Target, a DUF721 domain-containing protein: MRQFPAAGVNRLNEMVKAVRRRQGWGDISAVVDPPLRPEHPPVLRLEKSGTTLCVPIDVRAVEQAMRTGQESPLLVEIKQGFLRILKAAERREKVFRPAGPPRKGRSF

Starting antibody Fv, with heavy and light chains each numbered sequentially: VH: QVQLVQSGAEVKKPGASVKVSCKASGYTFTGYLINWMRQAPGQGLEWMGWIIFKYEYAKYADKFQGRVTFTLDTSISTAYMELSRLRSDDTAVYYCARETLAHDYFDYWGQGTLVTVSS VL: DVVMTQSPLSLPVTLGQPASISCRSSQSLYEPFFGNNLHWYLQKPGQSPQLLIYKASNRFSGVPDRFSGSGSGTDFTLKISRVEAEDVGVYYCMQNVQMPRTFGQGTKLEIK

Computed backbone of the complex, before any changes:
């Protein structure tokens, strides 16, 4: 299995930073880590309010974006990662703080 | 295929609130966002914020923070925008528009809802 | 906020002649992988806006090939090779590189 190059990790991090900026998710830390072993996918590491989530990025989506310029599958994966950390952080708040009045339409 | 149908025109007095609905129909491939814009008479477009359909996560432009609330009723595929403490310069046509997770532009727009705020 | 400046604001054009609309941003709209995050919309009289061009140069589905977009970074252009009566309306550029999403002031295209 081909090693994932360091230049590809840098490009992924640029894309992640762009999504973070576009959606106003400045309160979420998001970094792509290179794979620990060559056969493993790169990992999007997300953190919000003490909650951490690691999401492997499908190498085929990365290769498709690089080879053909079709970035949509990769964009969906990145955005879904952000949505997952938002949901995970909300669940953690419910576990560590008793439920208050219902909250609606809040910015995350 | 995809349609966004908004509620009808409203006339409000200053200090009141208005709630505009945006019903989506068609099929959904992935999650999507509903963006809200407004357009004052004879003026340009102004982005108000977005809500992610199905997850009820919203972001608001700073100008509207504290006065606008986006909500959903997923059982009828409808998004809502509520604007409170209305003043005369809130008179505008309000639009909803769709954005999917796969892109960052608005591919389908609702027909618009005129909200008139007058004493 | 990213400021979007369109010129001209009023564009009278003779039928069948070309038209050109400029949009300039206060900061670069280019991002790796995404390209240029500039989109063009047309609002025909009495209608809601409709997408024409996305990512500076890509025509949306169903948009006639007389419409083309070009430019990069901070300077963008929408061109109509031969204006038809149905092209009347207000043209807006929009950026999506950061919140808040912002539009140009609009360019009103009219047949003279």
């Amino acid at each position: 299995m081909r090693q994932f190059p360091a230049a590809g990790v840098n490009r992924l991090n640029e894309m992640v930073k762009a999504v973070r900026r576009r959606q106003g998710w400045g309160d979420i830390s998001a970094v792509v880590d290179p794979p620990l072993r060559p056969e493993h996918p790169p990992v999007l590491r997300l953190e919000k309010s003490g909650t951490t989530l690691c999401v492997p990025i499908d190498v085929r989506a990365v290769e498709q974006a690089m080879r053909t310029g079709q970035e949509s599958p990769l964009l969906v994966e990145i955005k879904q990662g952000f949505l997952r950390i938002l949901k995970a952080a909300e669940r953690r708040e419910k576990v560590f703080r008793p439920a208050g009045p219902p909250r609606k339409g809040r910015s995350f | 295929q995809v349609q966004l149908v908004q509620s009808g025109a409203e006339v409000k007095k200053p200090g009141a609130s208005v709630k505009v609905s945006c019903k989506a129909s068609g099929y959904t491939f992935t999650g999507y966002l509903i963006n809200w814009m407004r357009q004052a008479p004879g003026q340009g477009l102004e982005w108000m914020g977005w809500i992610i359909f199905k997850y009820e996560y919203a972001k608001y432009a700073d100008k509207f923070q504290g006065r606008v609330t986006f909500t959903l009723d997923t059982s009828i595929s409808t998004a809502y925008m509520e604007l409170s403490r209305l003043r005369s310069d809130d008179t505008a046509v309000y639009y909803c528009a769709r954005e999917t997770l796969a892109h960052d532009y608005f591919d389908y727009w609702g027909q618009g809802t005129l909200v008139t705020v007058s004493s | 906020d990213v400021v979007m400046t369109q010129s001209p604001l009023s564009l009278p054009v003779t039928l069948g002649q070309p038209a050109s609309i400029s949009c300039r941003s206060s900061q670069s709209l280019y991002e790796p992988f995404f390209g240029n995050n500039l989109h063009w919309y047309l609002q025909k009289p009495g209608q809601s806006p409709q997408l024409l061009i996305y990512k500076a140069s890509n025509r949306f589905s169903g948009v006639p090939d007389r419409f083309s977009g070009s430019g990069s970074g901070t300077d963008f252009t929408l061109k109509i090779s031969r204006v038809e009566a149905e092209d009347v309306g207000v043209y807006y550029c929009m950026q999506n590189v950061q919140m808040p999403r912002t539009f140009g002031q609009g360019t009103k295209l009219e047949i003279k």

All structures and outcomes here are computed predictions for the binding interface, not measurements.

Step 1. Against the baseline, initially the starting design, heavy Y57I + heavy A102E likely ties on predicted binding. In CDR-H2, isoleucine keeps the tyrosine's contact with target L86 and trades target K87 and F108 for L83. In CDR-H3, heavy position 102 loses its backbone hydrogen bond to target S72 and rests against target V76 instead. These exchanges may offset each other, and neither edit is kept.

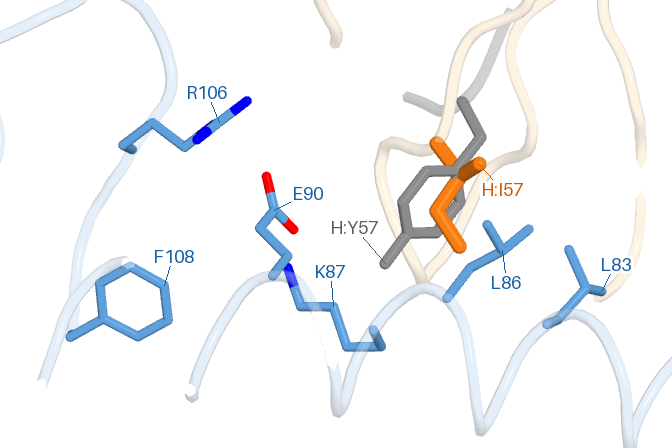
Heavy Y57I with target L83, L86, K87 and F108, showing the old side chain in gray, the new one in orange and target residues in blue. Throughout, dashed lines are the polar contacts of just the one model drawn; the text counts only contacts that most of the models share.

Step 2. The sequence containing heavy T100N + heavy L101H + light M99F is predicted to bind about as tightly as the baseline. Histidine keeps the backbone hydrogen bond to target K79 but gives up the leucine's packing against target K79 and L83. In CDR-L3, light F99 adds a backbone hydrogen bond to target R21, which may compensate. Heavy position 100 has little contact either way. The baseline stays.

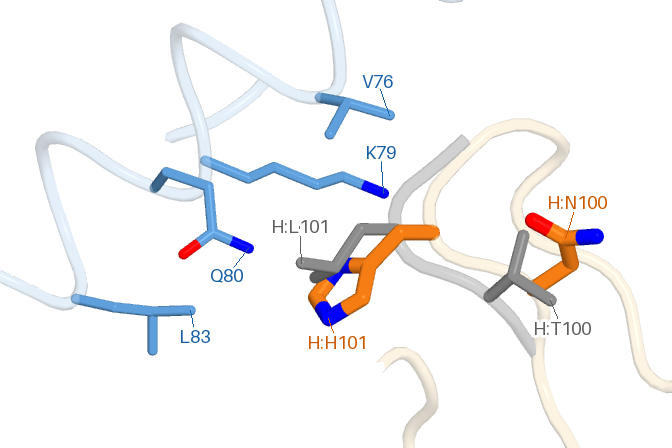
Heavy L101H and heavy T100N with target V76, K79, Q80 and L83.

Step 3. The heavy A58P + heavy A102Y + light E31D form is predicted to perform worse than the baseline. Proline loses the alanine's contact with target G105 and its backbone hydrogen bond to target R106. Heavy Y102 exchanges the bond to target S72 for contact with V76. In CDR-L1, the shorter aspartate loses the salt bridges to target R21 and R22. The binder also shifts, and any of these changes could contribute. The edits are dropped.

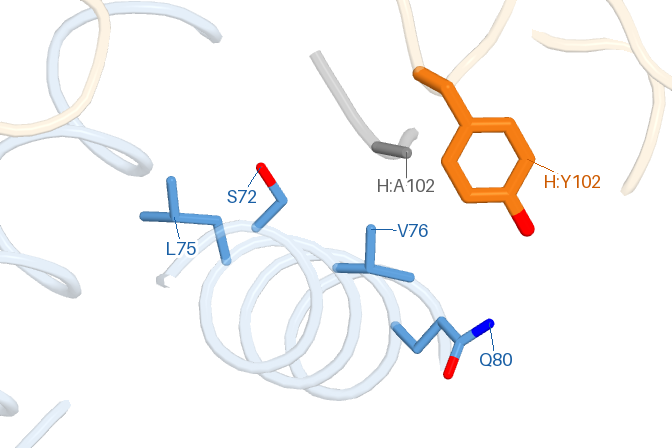
Heavy A102Y with target S72, L75, V76 and Q80.

Step 4. Here is what heavy E56F + heavy D104W does to this binder: it lowers predicted affinity. Heavy D104, in CDR-H3, forms salt bridges with target R22 and K79. Tryptophan touches a broader patch, adding target V19, Q23 and L75, but carries no charge. Heavy F56 only grazes target R103. Charge pairing probably matters more here than added surface, although the edits are not tested separately. Neither is kept.

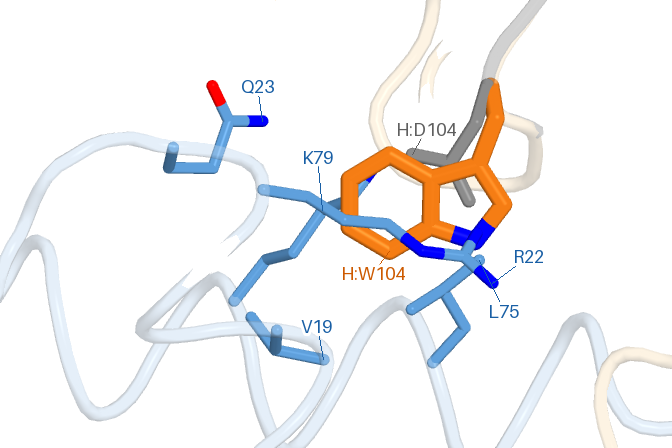
Heavy D104W with target V19, R22, Q23, L75 and K79.

Step 5. For the heavy I52D + light R101Y variant, predicted affinity relative to the baseline rises. Heavy D52 lies against target L83 as the isoleucine does, and light position 101, in CDR-L3, makes only glancing contact before and after. The binder settles into a new pose: heavy W50 reaches target L83 and heavy Y55 reaches target Q80 and R84, while heavy L101 leaves L83. Removing a positive charge near target R22 may help, but the edited residues' own contacts do not explain the gain. This becomes the baseline.

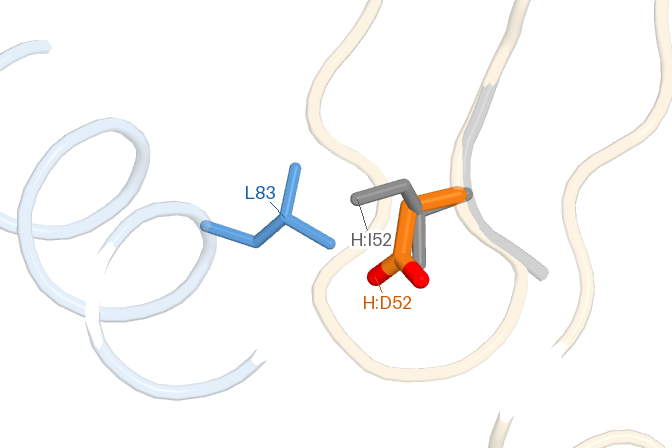
Heavy I52D with target L83, the old binder laid onto the new pose.

Step 6. The predicted verdict on heavy L33Y + heavy D104G + light N96R is an impaired binder. Glycine removes the salt bridges to target R22 and K79. Light R96 then places a positive charge beside those same residues and loses the backbone hydrogen bond to R22. Heavy Y33, in CDR-H1, and light R96 each gain a hydrogen bond to target Q23, apparently too little to offset the charge mismatch. The baseline stays.

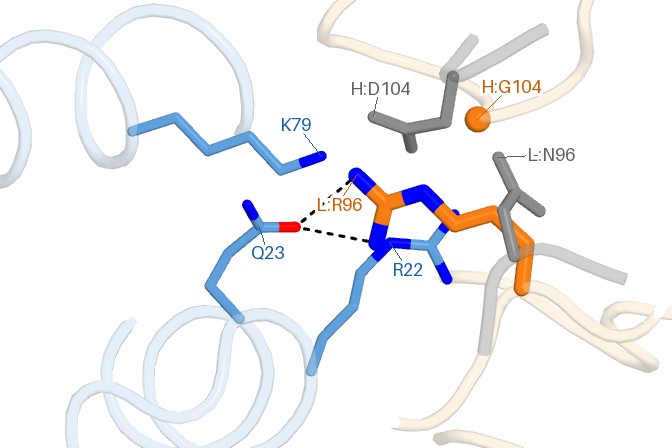
Light N96R and heavy D104G with target R22, Q23 and K79.

Step 7. Against the baseline, light N37L + light V97I + light M99L likely wins on predicted binding. Light L37, in CDR-L1, replaces a hydrogen bond to target R22 with packing, which suits the nonpolar stem of an arginine. Light L99 makes fuller contact with target Q23, while light I97 remains peripheral. Nearby, light E31 moves its salt bridge from target R22 to R21, and light F33 reaches target L75. Closer nonpolar fit is a plausible cause, and all three edits carry forward.

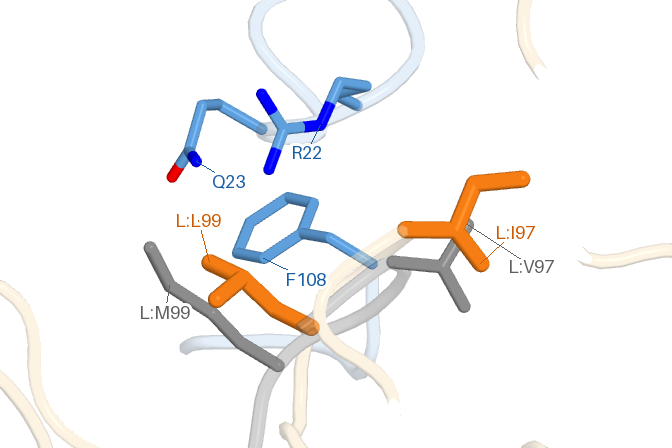
Light M99L and light V97I with target R22, Q23 and F108.

Step 8. The sequence containing heavy L101E + light F33E + light N96W is predicted to bind far more loosely. The variant cannot be placed reliably on the target, so its contacts are unknown. In the baseline, heavy L101 rests on target V76 and K79, light F33 covers target R11, E14, M15 and L75, and the light N96 backbone bonds to target R22. Charges at these packing sites may be costly, and tryptophan may crowd R22. The edits are dropped.

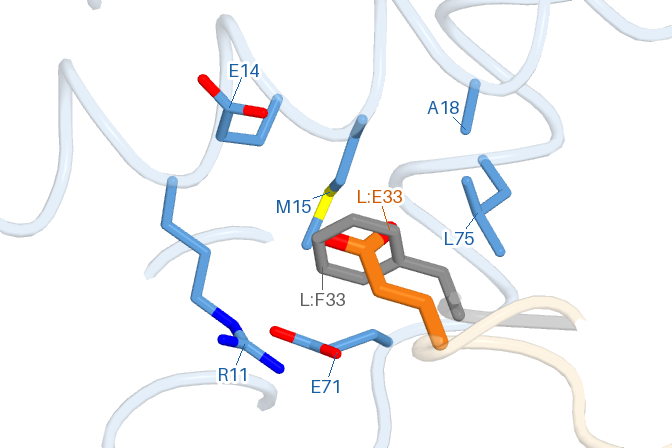
Light F33E with target R11, E14, M15 and L75, the variant laid onto the earlier design's pose.

Step 9. The heavy Y55F + light F33Y + light Y101D form is predicted to perform on a par with the baseline. Heavy F55 still meets target Q80, L83 and R84, suggesting that the ring does the work there. Light Y33 stays on target R11, M15 and L75 and adds a hydrogen bond to E71. Light D101 loses the hydrogen bond that the baseline's tyrosine now makes to target Q23. Gain and loss may cancel, and the baseline stays.

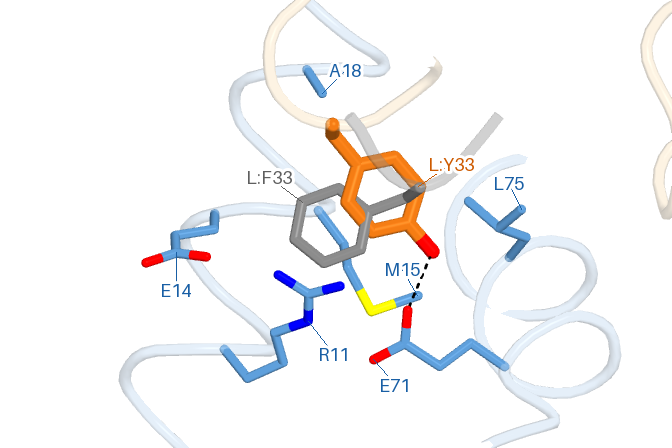
Light F33Y with target R11, M15, A18, E71 and L75.

Step 10. Introducing heavy L101F + light E31D lowers predicted affinity. Phenylalanine keeps the leucine's contacts and extends to target Q80 and L83, but neighboring heavy A102 loses its backbone bond to target S72. Light D31 retains the salt bridge to target R21 but no longer lies against A18 and R22. As in step 3, the shorter acid seems to lack reach, though its share of the loss is unknown. Neither edit is kept.

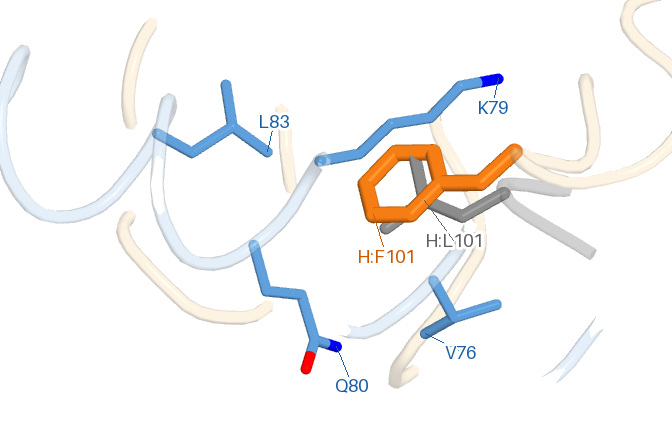
Heavy L101F with target V76, K79, Q80 and L83.

Step 11. For the heavy L101G + light L99T + light Y101T variant, predicted affinity falls sharply. Glycine keeps the backbone bond to target K79 but has no side chain to set against V76 and K79. Light T99 only brushes target R22 and Q23, light T101 loses the hydrogen bond to Q23, and the binder moves. Shrinking these side chains together probably leaves both parts of the site poorly filled. The baseline stays.

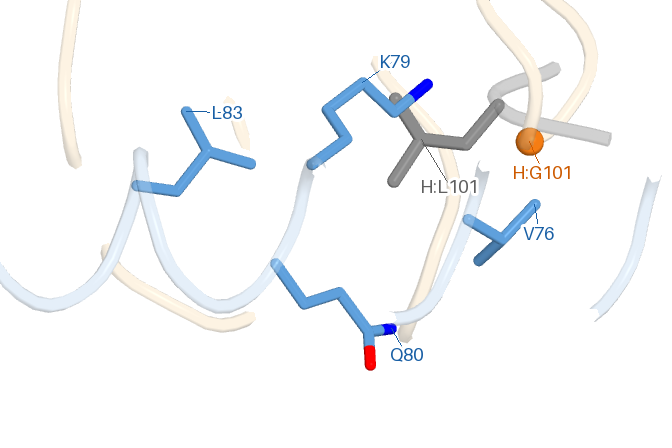
Heavy L101G with target V76, K79, Q80 and L83.

Step 12. The predicted verdict on heavy Y57I + light L99F + light P100A is an improved binder. Heavy I57 keeps target L86 and K87 and adds L83, a natural partner for an aliphatic side chain. Light F99 stays against target Q23 and gains a backbone hydrogen bond to R22. Light position 100 makes no lasting contact, though removing proline may let the loop adjust. Heavy W50 and heavy K59 also engage target Q23. Heavy I57 and light F99 each appear in an earlier tie, so their value may depend on the surrounding edits. All three enter the baseline.

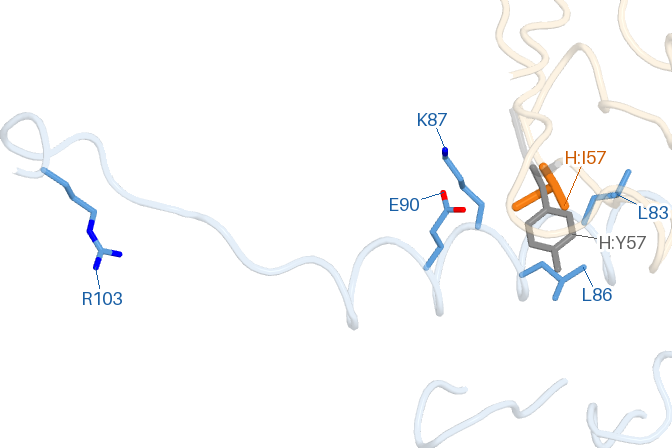
Heavy Y57I with target L83, L86, K87 and E90.

Step 13. Against the baseline, heavy K59S + heavy L101Y + light L37F likely loses on predicted binding by a wide margin. Serine gives up the lysine's hydrogen bond to the target Q23 backbone. Heavy Y101 spreads onto target Q80 and L83, and light F37 still meets target R22. The pose changes, parting heavy Y55 from target K87 and light F33 from target L75. The larger rings may push the binder out of register. The edits are dropped.

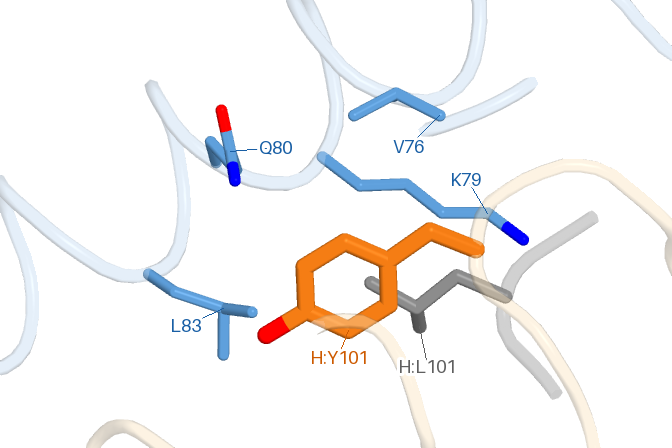
Heavy L101Y with target V76, K79, Q80 and L83.

Step 14. The sequence containing heavy G31S + light Y101F is predicted to bind more loosely. Without the hydroxyl, light F101 loses the hydrogen bond to target Q23 and leans on target R22, while light E31 and light L37 lose their packing there. Heavy position 31, in CDR-H1, has little contact in either form. Since step 9 loses the same bond and ties, the rearrangement around target R22 may also matter. The baseline stays.

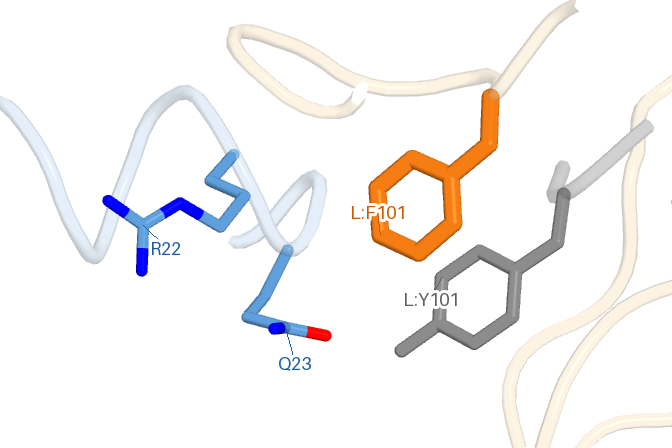
Light Y101F with target R22 and Q23.

Step 15. The light F33Q + light L37N form is predicted to perform far worse than the baseline. Glutamine keeps target R11 and M15 but loses the ring's contacts with E14 and L75. Light N37 returns to hydrogen bonding with target R22. The binder shifts, and light E31 loses target A18 and its salt bridge to R21. Making these CDR-L1 positions polar probably loosens the loop's seat on the target helices. Neither edit is kept.

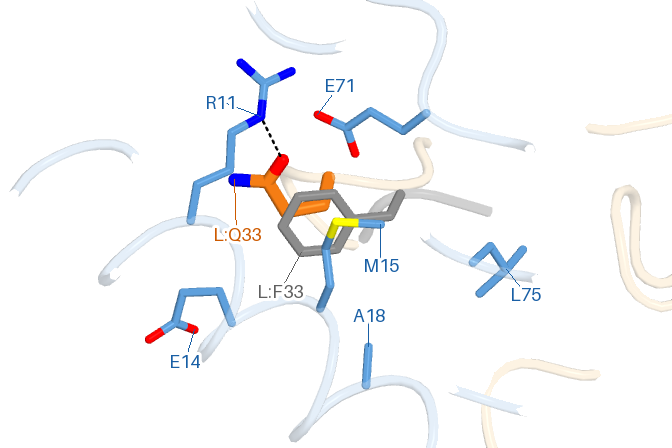
Light F33Q with target R11, E14, M15 and L75.

The best design overall is the baseline from step 12, with a confidently modelled interface and far better predicted binding than the start. It carries heavy I52D + heavy Y57I + light N37L + light V97I + light M99F + light P100A + light R101Y.

Final sequence: VH: QVQLVQSGAEVKKPGASVKVSCKASGYTFTGYLINWMRQAPGQGLEWMGWIDFKYEIAKYADKFQGRVTFTLDTSISTAYMELSRLRSDDTAVYYCARETLAHDYFDYWGQGTLVTVSS VL: DVVMTQSPLSLPVTLGQPASISCRSSQSLYEPFFGNLLHWYLQKPGQSPQLLIYKASNRFSGVPDRFSGSGSGTDFTLKISRVEAEDVGVYYCMQNIQFAYTFGQGTKLEIK

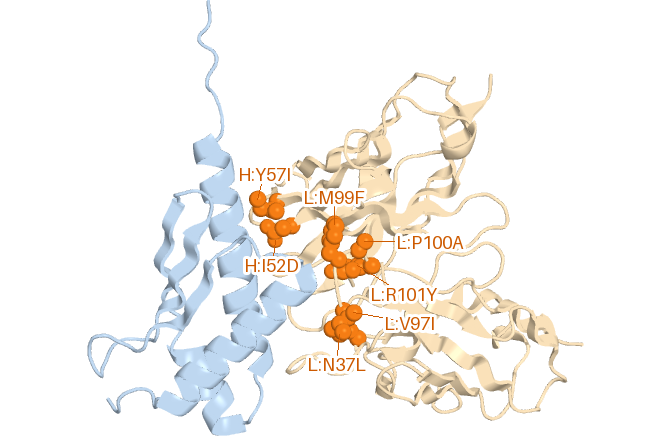
The whole final complex, with the target in pale blue, the binder in pale orange and side chains that differ from the start as orange spheres.

Every step combines edits, so preferences at single positions are inferences. Around the target's basic R21, R22 and K79, the predictions favor acids: aspartate at heavy 104 and the longer glutamate at light 31. Target R22 and Q23 are further enclosed by nonpolar light L37 and light F99, with hydrogen bonds from light Y101, heavy W50, heavy K59 and the light N96 and F99 backbones.

On the helical surface around target M15, V19 and L75, the predictions favor an aromatic ring at light 33, alongside the unedited light F34. Target V76 and K79 suit a medium-sized leucine at heavy 101, where no variant with a replacement beats its baseline. The target L83 to L86 patch and neighboring K87 take a ring at heavy 55 and isoleucine at heavy 57, with heavy D52 alongside.

The predictions argue against removing the heavy 104 acid, adding positive charge near target R22 and K79, and replacing the light 33 ring with glutamate or glutamine. They also give no support to bulk for its own sake: tryptophan at heavy 104 and phenylalanine or tyrosine at heavy 101 touch more of the target, yet appear only in designs expected to bind more weakly.